# Nanobody variants against a DNA-binding protein

The target is a DNA-binding protein, or possibly one domain of it.

Target sequence: MARDHIRWAHGSLREAGEALRRKDYPRTVRRAQECVELSVKAVLRALGVEYPKEHDVSDVLRDLHIDLPSWFEDALPRIADIMAKITPQRGPAMYGIEGQLKPAGVIFSREDALRAFVDAEFVYGQCSKFLEDWFR

Starting nanobody, numbered sequentially along the chain: EVKLVESGGGLVQPGGSLRLSCAASGSISSLRAVGWYRQTPGKQRDLVADILINFLLDYGDSVKGRFTISRDNTKNTVYLQMNSLKPEDTAVYYCYGISRSATFYWGQGTQVTVSS

Structure prediction before any mutation:
């Protein structure tokens, strides 16, 4: 289960990069969010930690009471912050903002997409490295 | 932290060429993307060119085939070679970078004016 989630996270990260190349910024943000969610949940499943069936489980990360390698433990606050920041963008990235009659493409700039991509790359990199060590 | 300083702007006739340079105070190899935007007064910044992770290049549609972005890691510098310049290329050109922490860095801008 954890291995499937991290493989799917890698796929979502690649799709985010491809969307960025096509200047499809809403899709870049959406795939980046998926990558972050799957990466975090892969780690939580490997640790045997239960989490609610929600997209944003950053509070579970902040409350971990498990001995972790220091490099990964040091990254957790940033991983949690990224997840909390990017998850609310999922709706606007898919559908836009209906109350303002703005489609998703108008809402997200290239800067927004680059930020989301770089954040997702960081989360995936930390989580995949942790899992490689964990399953050794 | 990275500081970016542009140079090479100036006045040039239509059809001419300029080369812009962007010197970084930190290593540009630590940045996830580097590139150039431009802005005319009263308008939003437009992408000119950037180099993404793994040397993926992108160009704004209006400059494809005329402009070339490159980087020199030993000189810690990003270049924009601008050929076949047109009056519509007149703008302030900004160098930018984004770090591994998703922090954006912007230079101060350099003016390019294409006029006879």
């Amino acid at each position: 289960m954890a291995r499937d989630h991290i493989r799917w996270a890698h796929g979502s990260l690649r799709e985010a990069g491809e969307a960025l190349r096509r200047k499809d910024y809403p899709r870049t943000v959406r795939r980046a969010q998926e990558c972050v969610e799957l990466s975090v949940k892969a780690v939580l499943r490997a640790l045997g930690v239960e989490y609610p069936k929600e997209h944003d489980v950053s509070d579970v990360l902040r409350d971990l009471h498990i001995d972790l390698p220091s490099w990964f433990e040091d990254a957790l606050p940033r991983i949690a912050d990224i997840m909390a920041k990017i998850t609310p963008q999922r709706g606007p990235a898919m559908y836009g903002i209906e109350g303002q009659l703005k489609p998703a493409g108008v809402i997200f700039s290239r800067e927004d997409a680059l930020r989301a991509f770089v954040d997702a790359e960081f989360v995936y990199g930390q989580c995949s490295k942790f899992l490689e060590d964990w399953f050794r | 932290e990275v500081k970016l300083v542009e140079s090479g702007g100036g006045l040039v006739q239509p059809g001419g060429s300029l080369r812009l340079s962007c010197a970084a105070s930190g290593s540009i190899s630590s940045l996830r993307a580097v590139g150039w935007y431009r802005q005319t007064p009263g308008k939003q910044r437009d992408l000119v060119a950037d180099i993404l992770i793994n040397f993926l290049l992108d160009y704004g549609d209006s400059v494809k085939g005329r402009f070339t972005i490159s980087r020199d890691n030993t000189k810690n510098t990003v270049y924009l070679q601008m050929n076949s310049l047109k009056p519509e290329d007149t703008a302030v050109y900004y160098c930018y970078g984004i770090s591994r922490s998703a922090t954006f860095y912007w230079g101060q801008g350099t003016q390019v004016t294409v006029s006879s």

All structures and binding effects here are computed, and none has been measured.

## 1. L52->V

Binder L52, in CDR2, rests against target L20. With valine here, predicted affinity roughly matches that of the starting design, which is retained. V52 touches target L114 instead, and binder D61 loses its salt bridge to target K23. Trading one hydrophobic partner for another may explain the tolerance.

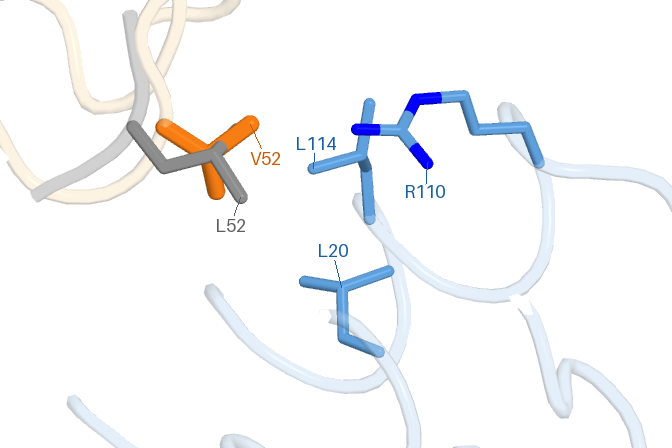
L52->V near target L20, R110 and L114, with the old side chain gray, the new one orange and target residues blue. Dashes in these pictures mark polar contacts in a single prediction; a bond that most other predictions lack is treated as absent in the text.

## 2. I98->R

In CDR3, binder I98 lies against target L114 and V118. With arginine in its place, the binder is predicted to bind far worse. No reliable bound arrangement emerges, possibly because a long, charged side chain suits this nonpolar patch poorly.

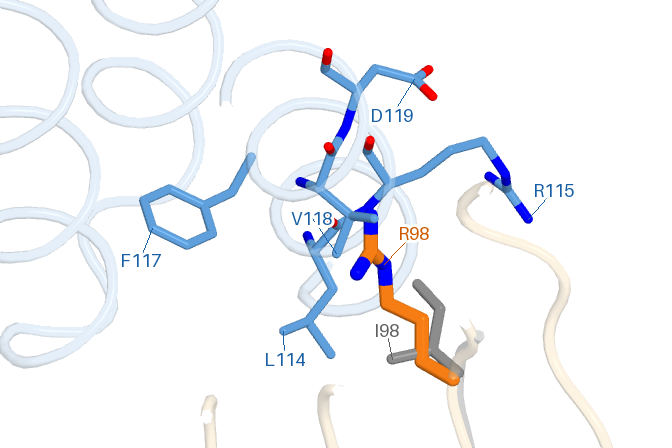
I98->R overlaid on the earlier design's pose, with target L114, R115, F117, V118 and D119.

## 3. I98->F

The same isoleucine, which contacts target L114 and V118, becomes phenylalanine. The model shows a loss in affinity. F98 keeps both partners and adds target R115, but three other binder contacts disappear: D61 with target K23, Y96 with L114, and A102 with R115. The ring probably suits the patch better than a charge but crowds its neighbors.

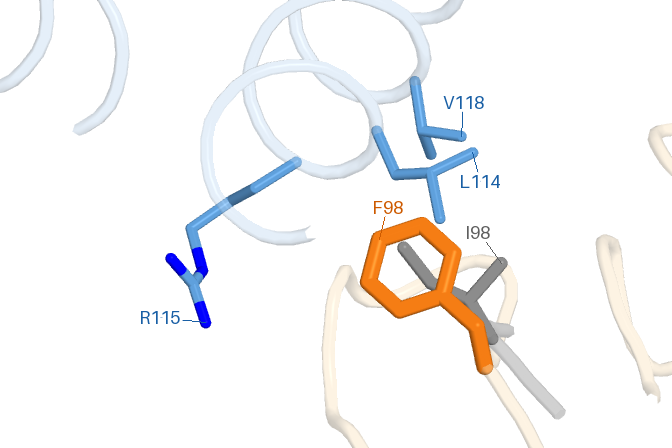
I98->F beside target L114, R115 and V118.

## 4. D58->W

Binder D58, in CDR2, forms salt bridges with target K23 and R110. The D58->W variant is expected to bind much worse. Tryptophan leans on target R21 and K23 and hydrogen-bonds to the R21 backbone, while both bridges and that of binder D61 are lost. The large ring may be hard to accommodate here.

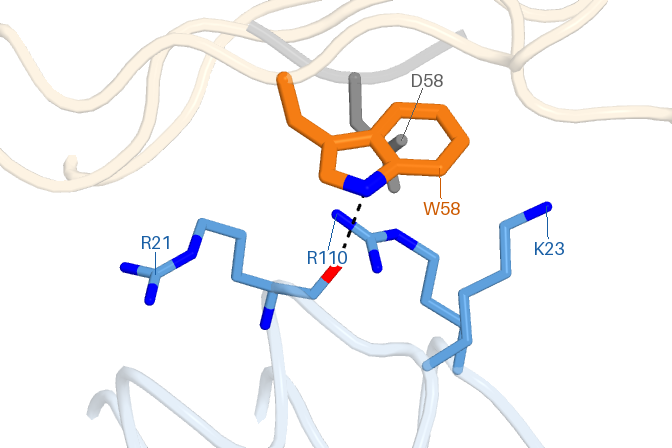
D58->W with target R21, K23 and R110.

## 5. R32->H

Binder R32, in CDR1, touches target V118 and pairs with the charge of E121. Histidine appears in the model to impair binding. It keeps the V118 contact but offers E121 only a hydrogen bond, and binder I53 and I98 lose target F117 and V118, respectively. Arginine's reach and positive charge probably help seat this region.

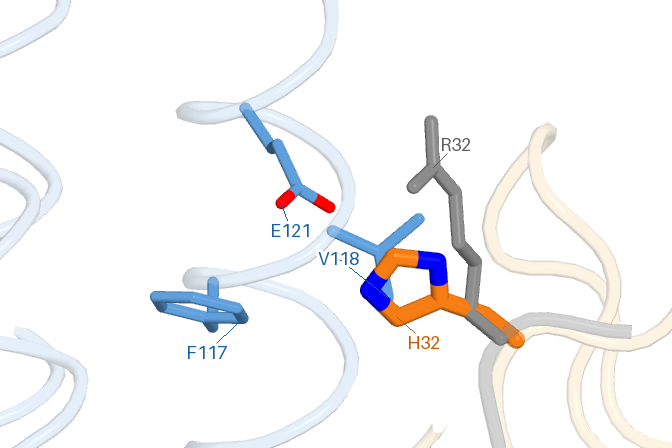
R32->H near target F117, V118 and E121.

## 6. F104->E

The ring of binder F104, in CDR3, sits against target E111, L114 and R115. After F104->E, predicted binding is far weaker. The model cannot place the binder with confidence. Glutamate removes a broad nonpolar surface and may also repel target E111.

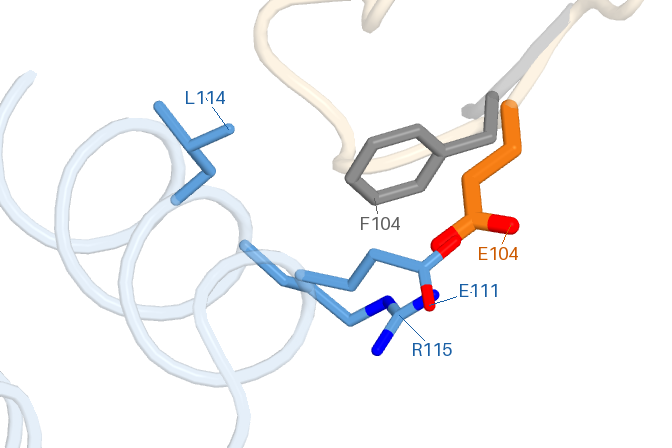
F104->E superimposed on the earlier design's pose, with target E111, L114 and R115.

## 7. D50->L

Binder D50, in CDR2, makes a salt bridge with target R110. With leucine, computed affinity falls sharply relative to the best design so far. No dependable pose is found, suggesting that R110 needs an acidic partner at this spot.

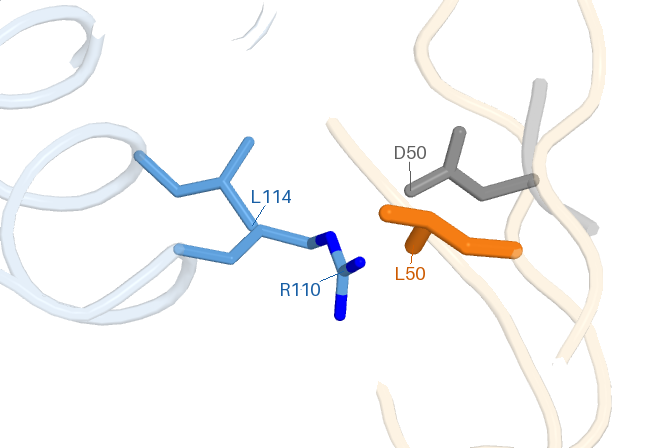
D50->L beside target R110 and L114.

## 8. D58->I

Binder D58, the CDR2 partner of target K23 and R110, becomes isoleucine. The binder is now predicted to bind better, and the substitution is carried forward. I58 gives up both salt bridges and nestles against target R21, perhaps along its nonpolar stem. Binder D50 and D61 still pair with R110 and K23, which may make a third acid dispensable. Tryptophan's penalty therefore more likely reflects bulk than lost charge.

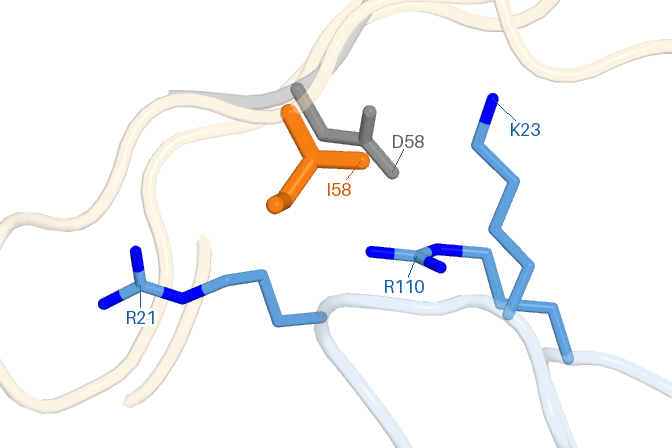
D58->I with target R21, K23 and R110.

## 9. I53->Y/Y96->L

Binder I53 (CDR2) contacts target F117, and binder Y96 (CDR3) contacts target L114. Together, the substitutions give a large predicted loss in affinity. Y53 reaches target F117 and E121, but L96 has no lasting partner. Binder Y37 and L52 gain contacts, while A102 loses target V118 and F104 loses L114. Removing the ring at 96 may loosen CDR3, though neither substitution is isolated.

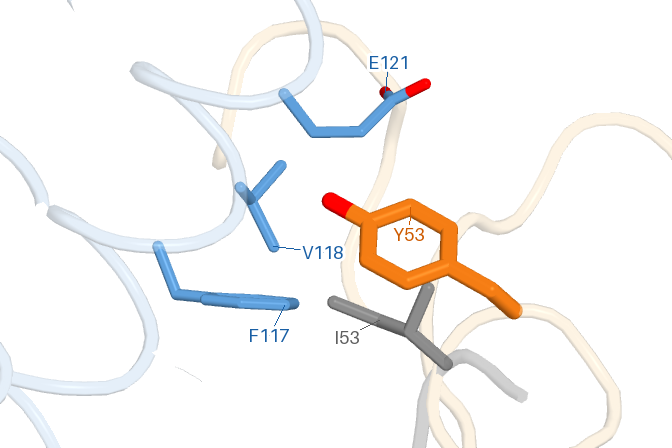
I53->Y near target F117, V118 and E121.

## 10. I53->F/R100->G

Binder I53 touches target F117, while R100, in CDR3, hydrogen-bonds through its backbone to target R78. This variant is modeled to bind better and becomes the best design so far, retaining I58. F53 spans target L20 and F117, and G100 preserves the backbone bond, although binder I98 loses target V118. Broader hydrophobic contact could help, as could removing a positive charge near R78; the two effects cannot be separated.

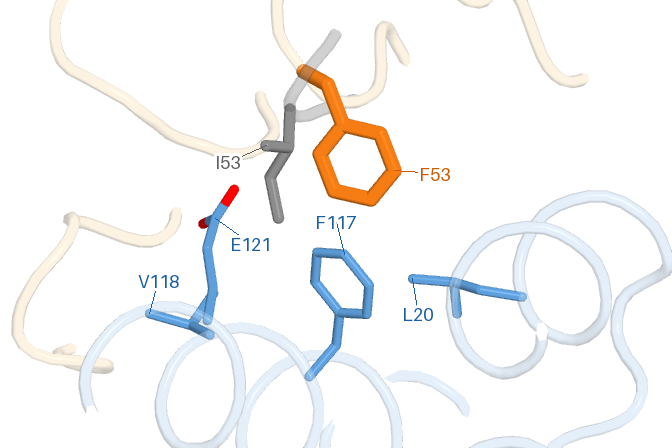
I53->F among target L20, F117, V118 and E121.

## 11. A102->P

Binder A102, in CDR3, fits against target R115 and V118. Proline appears to impair modeled binding severely. It keeps both contacts, while binder F53 loses target L20, L52 gains L114 and F117, and Y37 hydrogen-bonds to R110. These shifts do not explain so large a penalty, but proline's rigid backbone may strain the loop.

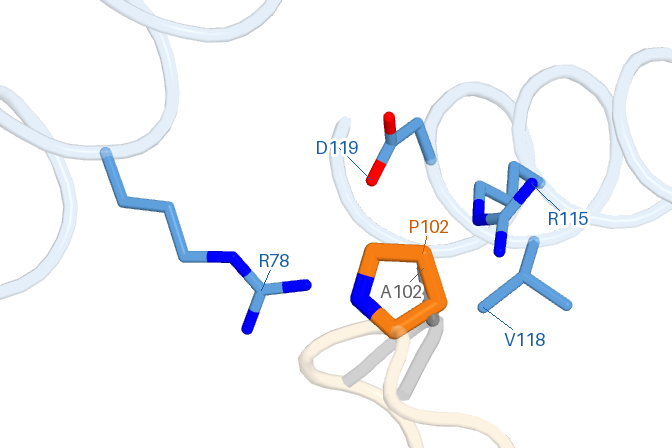
A102->P with target R78, R115, V118 and D119.

## 12. F55->Y/A102->P

Binder F55, in CDR2, has no consistent target partner, and A102 meets target R115 and V118. After both substitutions, the binder is expected to bind more loosely. Y55 only grazes target F117, and P102 keeps alanine's partners. Binder contacts shift as with proline alone, and R45 also loses its salt bridge to target E111 and Y96 its contact with L114. The penalty is smaller than for proline alone, so Y55 may compensate in part.

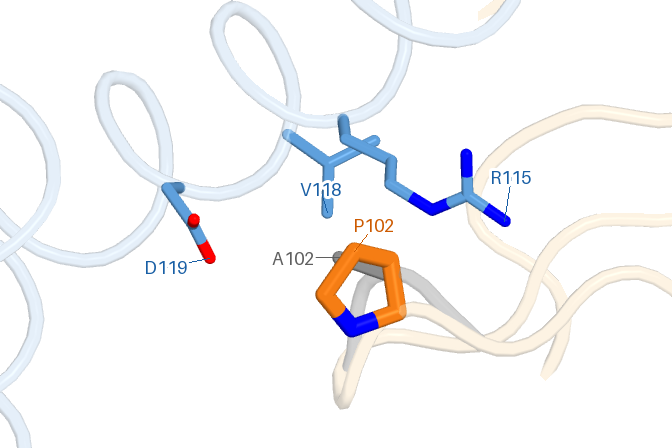
A102->P beside target R115, V118 and D119.

## 13. S101->R/A102->P

In CDR3, binder S101 brushes target R78 and V118, and A102 adjoins R115 and V118. Predicted affinity for this pair is far below that of the best design so far. R101 only skims target R78 and D119, while P102 adds a backbone hydrogen bond to R115. Binder R45, F53 and Y59 lose target E111, L20 and K23, respectively, despite new contacts elsewhere. Proline alone could account for the decline.

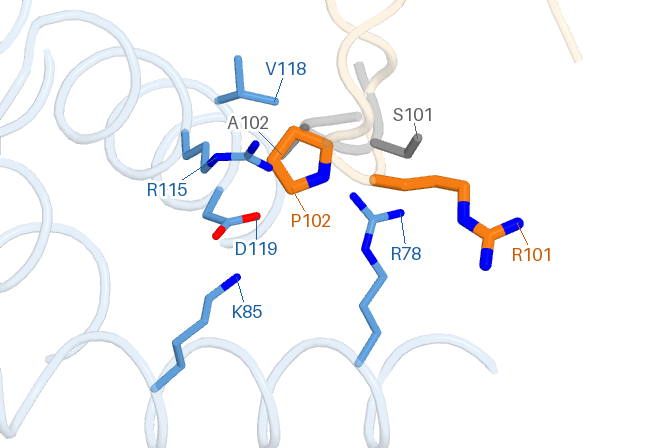
S101->R/A102->P with target R78, K85, R115, V118 and D119.

## 14. A102->S/F104->Y

Binder A102 touches target R115 and V118, and F104 covers E111, L114 and R115. With a hydroxyl added to each, the model predicts much poorer binding. S102 hydrogen-bonds to target D119 and Y104 to the E111 backbone. However, Y104 leaves target L114, and binder F53 and Y59 lose L20 and K23. The new bonds may not repay the disturbed packing, though either substitution could be responsible.

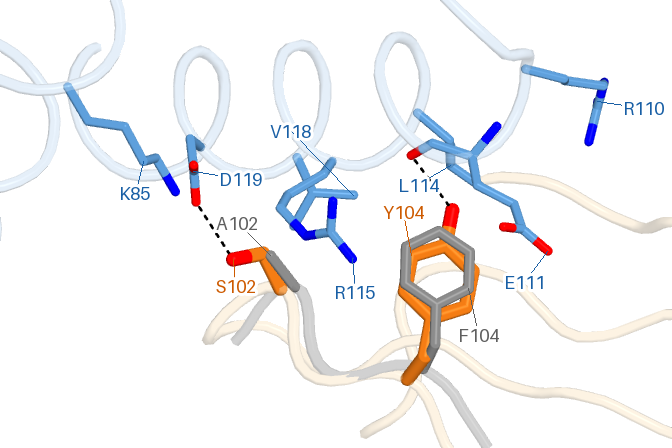
A102->S/F104->Y near target K85, R110, E111, L114, R115, V118 and D119.

## 15. Y96->I

Binder Y96 rests on target L114 at the base of CDR3. Isoleucine brings a large computed loss in affinity. Like leucine earlier, it makes no sustained target contact. Binder L52, F53 and I58 gain partners, but R45 loses target E111 and F53 loses L20. Tyrosine's longer reach is probably needed to meet L114.

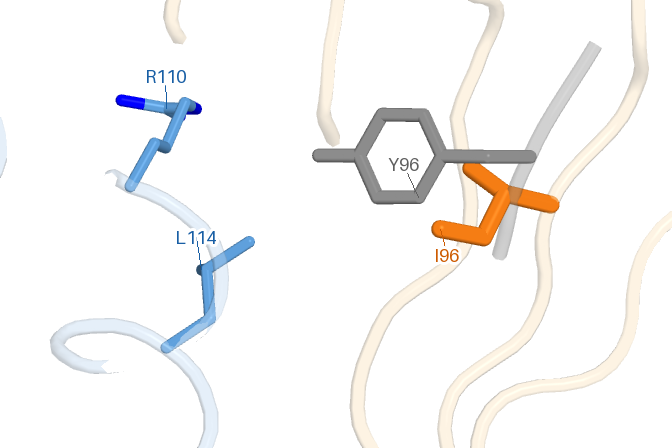
Y96->I beside target R110 and L114.

## 16. R32->H/F104->W

Binder R32 engages target V118 and E121, while F104 contacts E111, L114 and R115. The R32->H/F104->W variant is predicted to bind far worse. Its position on the target is uncertain. Histidine was already unfavorable in the starting design, and tryptophan's bulk may add to the cost.

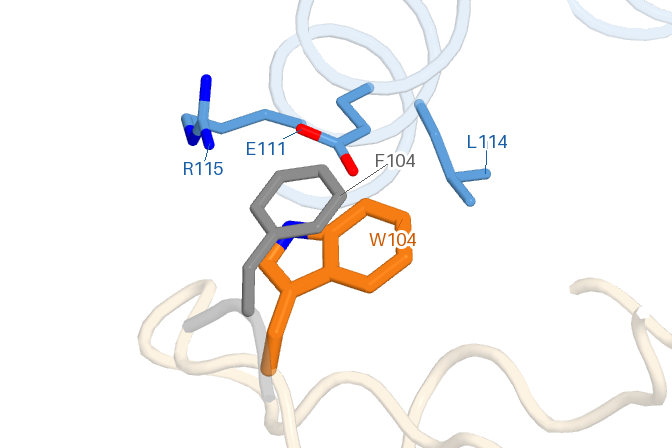
F104->W with target E111, L114 and R115.

## Final design and target preferences

The best design overall is variant 10, carrying I53->F/D58->I/R100->G. It is predicted to bind better than the starting nanobody, with moderate confidence in the modeled interface.

Final sequence: EVKLVESGGGLVQPGGSLRLSCAASGSISSLRAVGWYRQTPGKQRDLVADILFNFLLIYGDSVKGRFTISRDNTKNTVYLQMNSLKPEDTAVYYCYGISGSATFYWGQGTQVTVSS

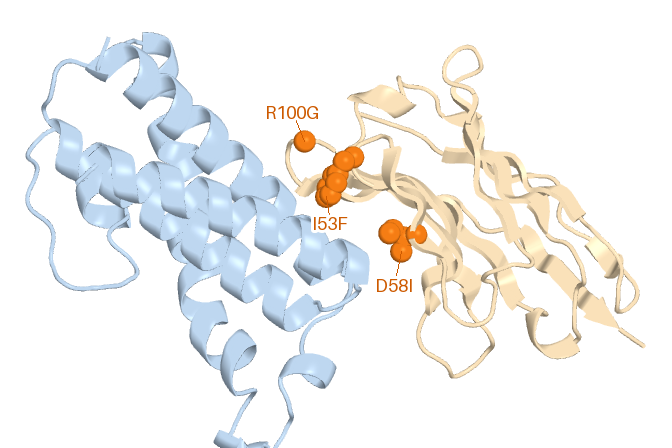
The final complex, with the target pale blue, the binder pale orange and side chains that differ from the start as orange spheres.

The predictions favor closely fitted hydrophobic contact around target L114, R115 and V118: binder tyrosine at 96, isoleucine at 98, a small alanine at 102 and phenylalanine at 104. In CDR2, they favor a medium aliphatic residue at 58 against target R21 and accept leucine or valine at 52. Phenylalanine at 53, spanning target L20 and F117, is supported only together with glycine at 100.

Two charge pairs appear worth keeping: binder D50 with target R110, and binder R32 with target E121. Framework R45 and D61 add salt bridges to target E111 and K23, though neither was substituted.

The predictions disfavor arginine at binder 98, glutamate at 104, bulky rings at 58 or 98, shorter aliphatic residues at 96 and proline at 102. Added hydrogen bonds do not appear to compensate for disturbed packing.